# Reading a Lysine-Rich Site: Substitutions in an Antibody Fv

Lys33 is the residue to learn first on this target. It sits on a helix with its positive charge exposed, and in the starting model four residues of the antibody light chain gather around it. More lysines (Lys40, Lys61, Lys63, Lys65) and Arg68 surround it, so much of the site is basic. A smaller patch differs: Leu52, Thr53, Asp56 and Ile57 offer a mix of greasy, polar and acidic surface.

The target is tubulin polymerization promoting protein from the fish group Clupeocephala, possibly one domain of it. The binder is an antibody Fv, a VH paired with a VL. Every structure and every binding outcome below is computed, not measured, and any of them may be mistaken.

Target sequence: MLYFSLLTALEEAFRRFAIHGDTRATGKEMHGKNWSKLCKDCGVIDGKSITLTDVDIVFSKVKKKSARNITYDEFKTALAELARKKYKDKTGEERLRN

Starting VH and VL: VH: QVQLQESGPGLVAPSQSLSITCTVSGFSLTDSHINWVRQPPGKGLEWLGMITYDGSTGYNSALKSRLSISKDNSKSQVFLKMNSLHTDDTARYYCARGTISSFTYWGQGTTLTVSS VL: DIVLTQSPASLSASVGETVTITCRASGNIDDVLAWYQQKQGKSPQLLVYYADMLFDGVPSRFSGSGSGTQYSLKINSLQPEDFGSYYCQHIDDYSSTFGGGTKLEIK

Residues are numbered sequentially along each chain, not by an antibody scheme. In the starting model, VL covers most of the basic surface, while the VH CDR-H3 loop lies over Thr53, Asp56 and Ile57. Each variant is compared with the parent sequence, meaning the best design so far.

## 1. VH S56N and T99S

What follows from two small polar substitutions in VH? Ser56, in CDR-H2, has no lasting contact with the target. Thr99, in CDR-H3, hydrogen-bonds to the target's Asp56 and rests against Asp56 and Ile57.

Result: The variant is superior by the score and becomes the parent sequence. Ser99 keeps all of Thr99's contacts, and Asn56 still touches nothing steadily. The contacts therefore don't explain the gain, though they do show that the smaller hydroxyl side chain suffices for Asp56.

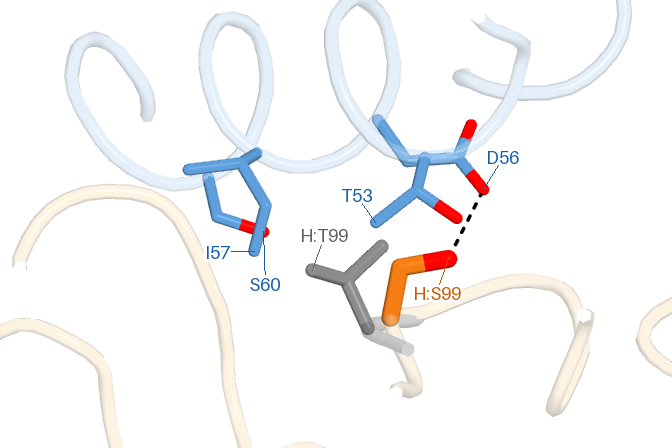
Close-up of VH T99S, with the old side chain gray, the new one orange, and target residues Thr53, Asp56, Ile57 and Ser60 blue. In every panel, a dashed line is a polar contact in that particular model; the description keeps to bonds found in a majority of the models.

## 2. VH T52N and VL M53D

Can an acid replace a greasy side chain beside Lys33? VL Met53, in CDR-L2, lies against the target's Lys33 and Lys37. The accompanying substitution, T52N, is in CDR-H2, where Thr52 makes no steady contact.

Result: Predicted affinity holds level, and the parent sequence stays. Asp53 forms a salt bridge with Lys33, and VL Asp56 gains one with Lys40, but VL Asp31 loses its own bridge to Lys33. One acid probably takes over from another, leaving little net change.

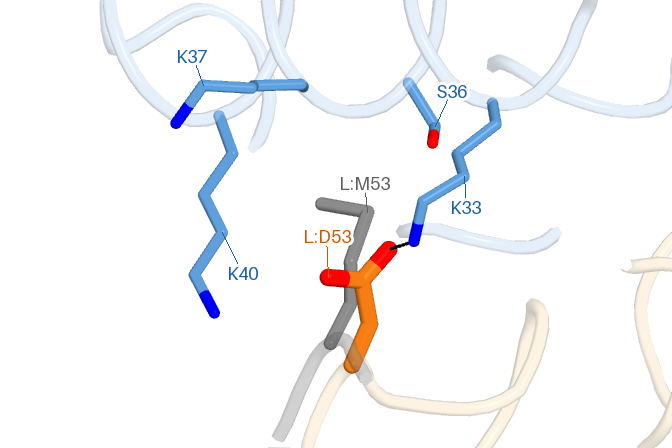
Close-up of VL M53D with target residues Lys33, Ser36, Lys37 and Lys40.

## 3. VH I100Y with VL I29Y, D30L and D31Q

What if CDR-H3 gains an aromatic ring while CDR-L1 gives up two acids? VH Ile100 sits against the target's Asp56 and Phe59. VL Ile29 only grazes Arg68, Asp30 forms a salt bridge with Arg68, and Asp31 forms one with Lys33.

Result: The calculation disfavors this variant, so the parent sequence is kept. Tyr100 reaches further, adding Lys63 and a hydrogen bond to Arg68. Gln31 holds Lys33 by a hydrogen bond only, and Leu30 has no charge to offer Arg68. Lost charge pairing is a plausible cause, but four substitutions changed together.

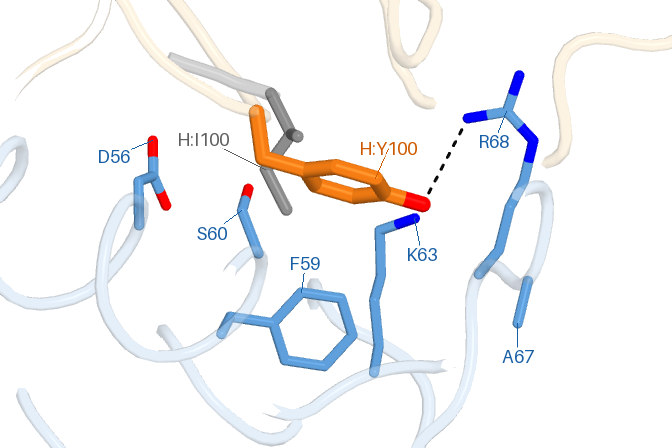
Close-up of VH I100Y with target residues Asp56, Phe59, Ser60, Lys63, Ala67 and Arg68.

## 4. VL M53D and L54Y

Does the acid at VL 53 fare differently with a tyrosine beside it? Met53 again starts against Lys33 and Lys37. Its neighbor Leu54 meets the target's Lys40 through a backbone hydrogen bond.

Result: The score barely moves, and the parent sequence remains. Asp53 bridges to Lys33 while VL Asp31 again lets go of it, and VH Ser99 loses its hydrogen bond to Asp56. Tyr54 keeps the backbone bond to Lys40, as expected of a contact that doesn't depend on the side chain.

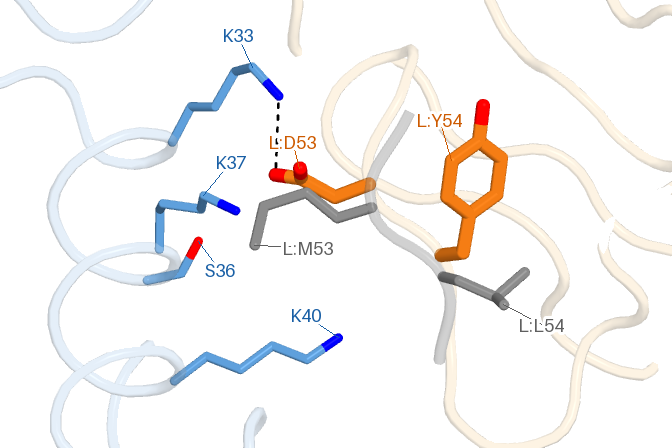
Close-up of VL M53D and L54Y with target residues Lys33, Ser36, Lys37 and Lys40.

## 5. VH T52N and VL L54Y

What do these two substitutions do without M53D? VH Thr52 has no steady contact, and VL Leu54 uses its backbone to hold Lys40.

Result: The modelled interaction is essentially unchanged, so the parent sequence carries on. Asn52 remains without a steady contact, and Tyr54 repeats the backbone bond to Lys40. With no contact altered at either position, a flat outcome is unsurprising.

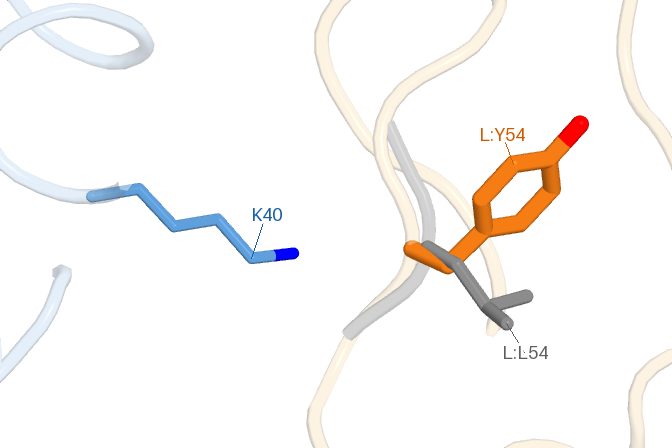
Close-up of VL L54Y with target residue Lys40.

## 6. VL H90R and D93S

How much rests on the acid at VL 93? Asp93, in CDR-L3, forms a salt bridge with the target's Lys63 and hydrogen-bonds to the backbone of Ser66. His90, in the same loop, just grazes Arg68.

Result: Predicted affinity falls, and the parent sequence is retained. Neither Ser93 nor Arg90 keeps a steady contact, and VL Asp30 loses its contacts with His31 and its packing against Arg68. Removing an acid and adding a base both seem ill-suited to so basic a surface, though the pair can't be separated.

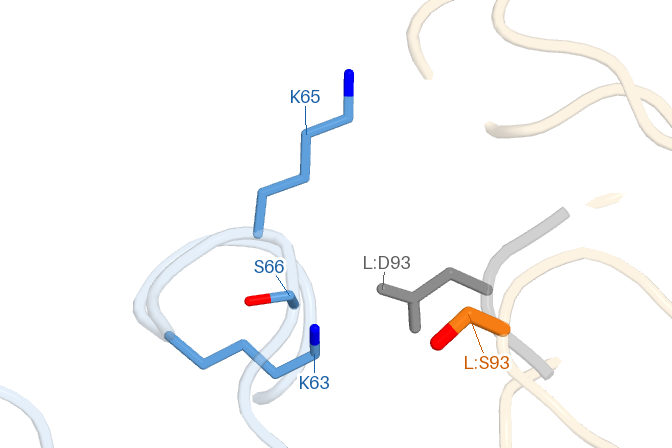
Close-up of VL D93S with target residues Lys63, Lys65 and Ser66.

## 7. VH T52N and T104A

Is the hydroxyl at VH 104 needed? Thr104, in CDR-H3, hydrogen-bonds to the target's Thr53 and sits against Leu52. T52N accompanies it, at a position without steady contact.

Result: The variant is predicted to stabilize the complex, and it becomes the parent sequence. Yet Ala104 only brushes Thr53, and VH His33 loses its contact with Ile57. The contacts don't account for the improvement. T52N has appeared in two level variants, which points toward T104A without proving it.

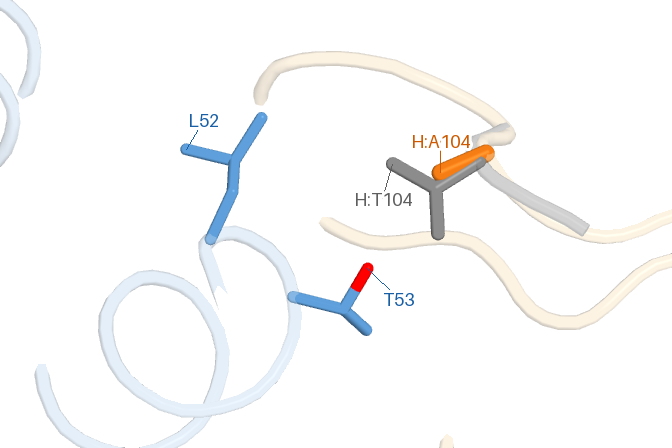
Close-up of VH T104A with target residues Leu52 and Thr53.

## 8. VH I100V with VL I29N, Y50W and D93Y

Can larger aromatics serve at VL 50 and 93? VL Tyr50, in CDR-L2, covers His31, Gly32, Lys33 and Ser36, with a backbone hydrogen bond to Lys33. Asp93 pairs with Lys63, VH Ile100 touches Asp56 and Phe59, and VL Ile29 skims Arg68.

Result: The modelled interaction gets much weaker, and the parent sequence stands. Trp50 still covers His31, Gly32 and Lys33, and Tyr93 spreads over Ser66, Ala67 and Arg68, but the salt bridge to Lys63 is gone. Added aromatic contact apparently doesn't repay the lost charge, if that loss is what matters among four substitutions.

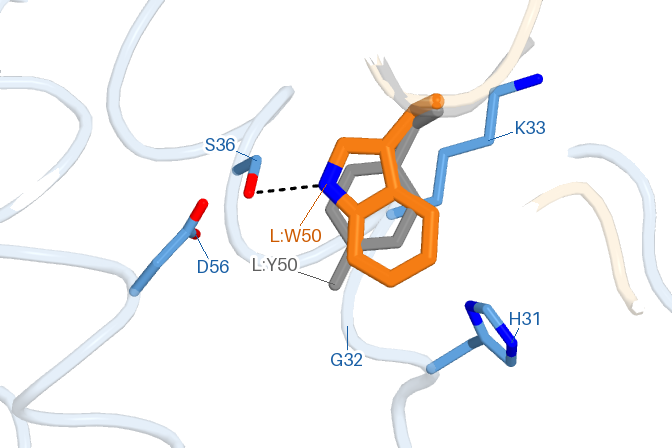
Close-up of VL Y50W with target residues His31, Gly32, Lys33, Ser36 and Asp56.

## 9. VH G98L with VL I29M, Y49G and D52L

What if VL gives up a ring and an acid at once? VL Tyr49, a framework residue, rests on the target's Leu52, and Asp52 forms a salt bridge with Lys33. VH Gly98 lightly touches Thr53 and Ile57, and VL Ile29 grazes Arg68.

Result: The variant is far inferior by the score, and the parent sequence is unchanged. The model can't place the new side chains reliably, so there are no contacts to interpret. Losing Tyr49's ring and Asp52's charge may contribute, but nothing isolates either.

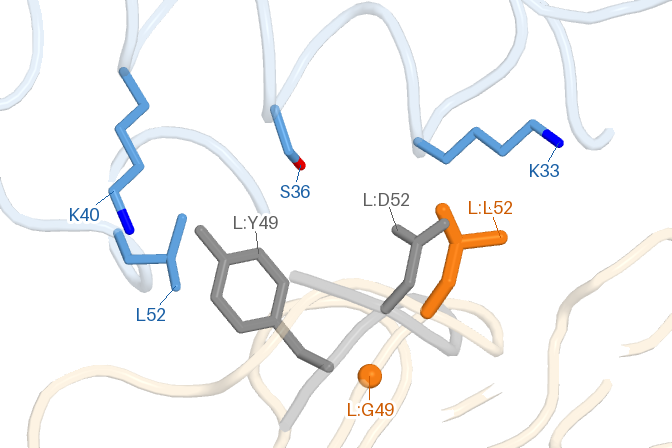
Close-up of VL Y49G and D52L with target residues Lys33, Ser36, Lys40 and Leu52.

## 10. VH S32A and VL Y94L

Do side chains at the rim matter? VH Ser32, in CDR-H1, has slight contact with the target's Ile57, and VL Tyr94, in CDR-L3, has slight contact with Lys65.

Result: The calculation shows no real preference, and the parent sequence stays. Ala32 touches Ile57 as lightly as before, while Leu94 has no steady contact. VL Asp93 shifts from Lys63 to lie against Ser66. Little contact was at stake at either substituted position, which fits the flat outcome.

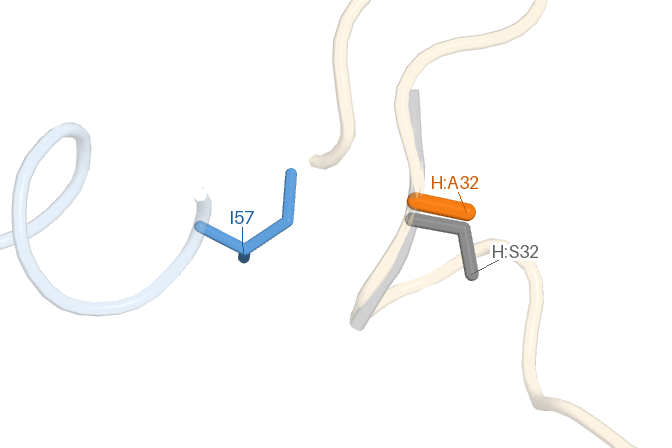
Close-up of VH S32A with target residue Ile57.

## 11. VH I100L and VL D92W

Can tryptophan stand in for an acid facing arginine? VL Asp92, in CDR-L3, forms a salt bridge with the target's Arg68. VH Ile100 touches Asp56 and Phe59.

Result: This variant is predicted to destabilize the complex, leaving the parent sequence in place. Trp92 hardly meets Arg68, and Leu100 moves over to Ser60 and Lys63. The missing negative charge opposite Arg68 is a likely factor, though I100L may share the blame.

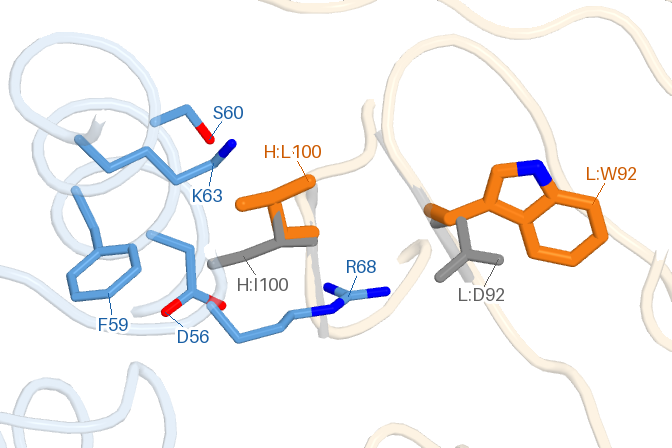
Close-up of VH I100L and VL D92W with target residues Asp56, Phe59, Ser60, Lys63 and Arg68.

## 12. VH Y53D with VL D31L, M53D and L54Y

What happens when acids are rearranged around the lysines? VH Tyr53, in CDR-H2, lies against Lys61. VL Asp31 forms a salt bridge with Lys33, Met53 touches Lys33 and Lys37, and Leu54 holds Lys40 through its backbone.

Result: Predicted affinity rises, and the variant becomes the parent sequence. VL Asp53 now bridges to Lys33, while Leu31 hardly meets it. VH Asp53 has only slight contact with Lys61, and Tyr54 with Lys40. M53D and L54Y together were level earlier, so Y53D, D31L or the new combination probably matters; the contacts don't say which.

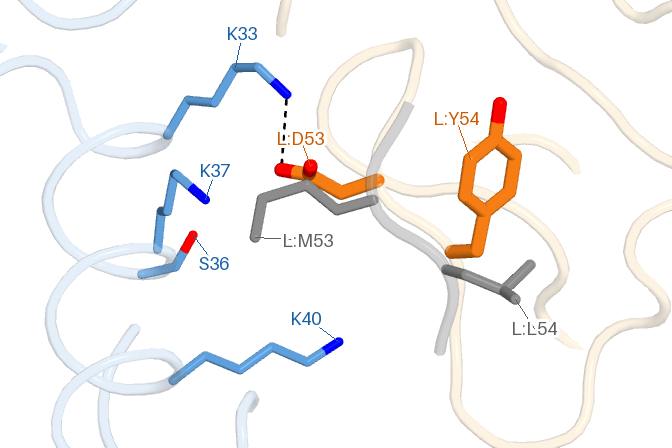
Close-up of VL M53D and L54Y with target residues Lys33, Ser36, Lys37 and Lys40.

## 13. VL Y50E and Y54H

Would another acid near Lys33 help? VL Tyr50 covers His31, Gly32 and Lys33, and its backbone bonds to Lys33. Tyr54 only skims Lys40.

Result: The calculation strongly disfavors the variant, and the parent sequence holds. Glu50 keeps Lys33 but loses His31 and Gly32, while His54 gains a backbone bond to Lys40. Negative charge seems a poor substitute for the broad tyrosine ring here, with Y54H as a possible confounder.

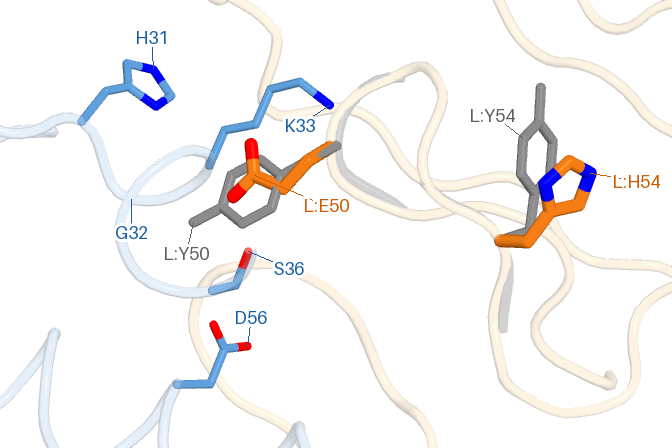
Close-up of VL Y50E and Y54H with target residues His31, Gly32, Lys33, Ser36 and Asp56.

## 14. VH H33A and S99F with VL D53M and Y54L

How does a bulky ring suit VH 99? Ser99 hydrogen-bonds to Asp56 and also touches Thr53. His33, in CDR-H1, sits on Ile57. VL Asp53 bridges to Lys33, and Tyr54 grazes Lys40.

Result: Predicted affinity drops sharply, so the parent sequence remains. Phe99 turns to Ile57 and Ser60 and cannot replace the hydrogen bond to Asp56. Ala33 scarcely reaches Ile57, and Met53 gives up its salt bridge. Loss of polar pairing is a reasonable inference, but the four effects are merged.

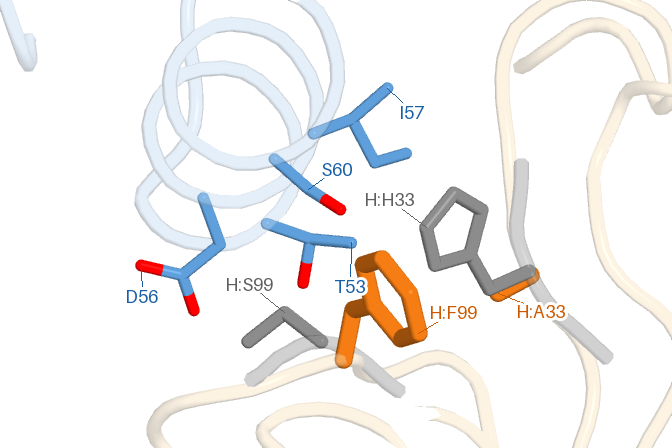
Close-up of VH S99F and H33A with target residues Thr53, Asp56, Ile57 and Ser60.

## 15. VH R97K and VL Y50R

Is one base as good as another at VH 97, and can VL 50 carry one? VH Arg97, in CDR-H3, forms a salt bridge with the target's Asp54 and lies against Thr53. VL Tyr50 covers His31, Gly32 and Lys33.

Result: The complex is predicted to be far less stable, and the parent sequence is kept. Neither new side chain is placed reliably, so contacts offer no explanation. Arg50 would bring positive charge toward Lys33, a probable source of repulsion; the effect of R97K stays hidden.

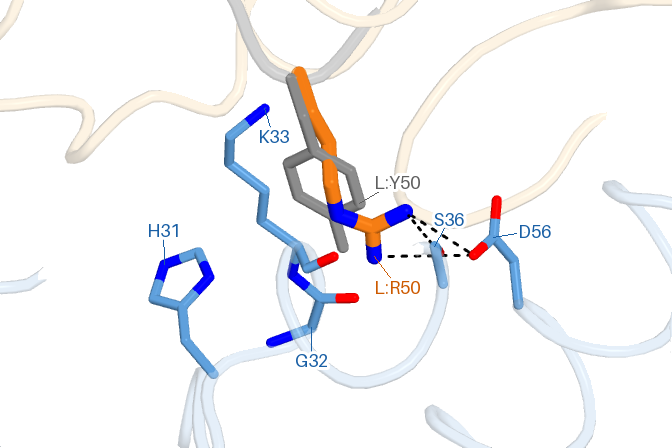
Close-up of VL Y50R with target residues His31, Gly32, Lys33, Ser36 and Asp56.

## 16. VH R97S and VL D93Q

What remains when two charged residues become neutral? VH Arg97 pairs with Asp54, and VL Asp93 pairs with Lys63 while hydrogen-bonding to the backbone of Ser66.

Result: The variant is inferior by a wide margin, and the parent sequence stays. Gln93 keeps hydrogen bonds to Lys63 and Ser66, but Ser97 only brushes Thr53, and VH Ser99 loses its bond to Asp56. Two lost salt bridges fit the drop, without showing which counts more.

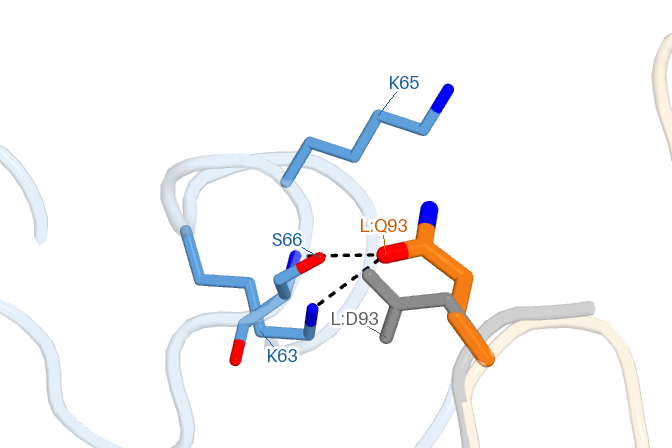
Close-up of VL D93Q with target residues Lys63, Lys65 and Ser66.

## What this target wants from a binder

The best design is the variant from section 12. It carries VH T52N, Y53D, S56N, T99S and T104A, and VL D31L, M53D and L54Y. It is predicted to bind far better than the start, with moderate confidence in the modelled interface.

Final VH and VL: VH: QVQLQESGPGLVAPSQSLSITCTVSGFSLTDSHINWVRQPPGKGLEWLGMINDDGNTGYNSALKSRLSISKDNSKSQVFLKMNSLHTDDTARYYCARGSISSFAYWGQGTTLTVSS VL: DIVLTQSPASLSASVGETVTITCRASGNIDLVLAWYQQKQGKSPQLLVYYADDYFDGVPSRFSGSGSGTQYSLKINSLQPEDFGSYYCQHIDDYSSTFGGGTKLEIK

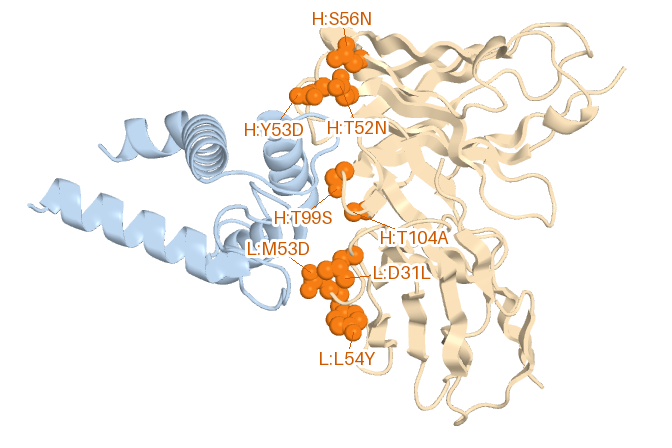
The whole final complex, target pale blue and binder pale orange, with side chains that differ from the start as orange spheres.

The predictions favor acids on VL facing the basic surface: Asp52 and Asp53 toward Lys33, Asp92 toward Arg68, and Asp93 toward Lys63. Every replacement tried at 92 or 93 sits in a weaker variant, always with a partner. Not every acid is essential, since D31L belongs to the best design.

VL 50 favors tyrosine. Tryptophan, glutamate and arginine there all accompany large predicted losses, so neither extra size nor charge looks like an improvement. On VH, the predictions favor arginine at 97, near Asp54 and Thr53, and a small hydroxyl residue at 99, beside Asp56. Ile100 is best left alone for now, as no variant changing it does better. Alanine is accepted at 104, despite the lost hydrogen bond.

What to avoid, then, is added positive charge near Lys33 or Arg68, neutral replacements for the CDR-L3 acids, and bulk at VH 99. Most of these lessons come from combined substitutions, so single changes would be the natural next test.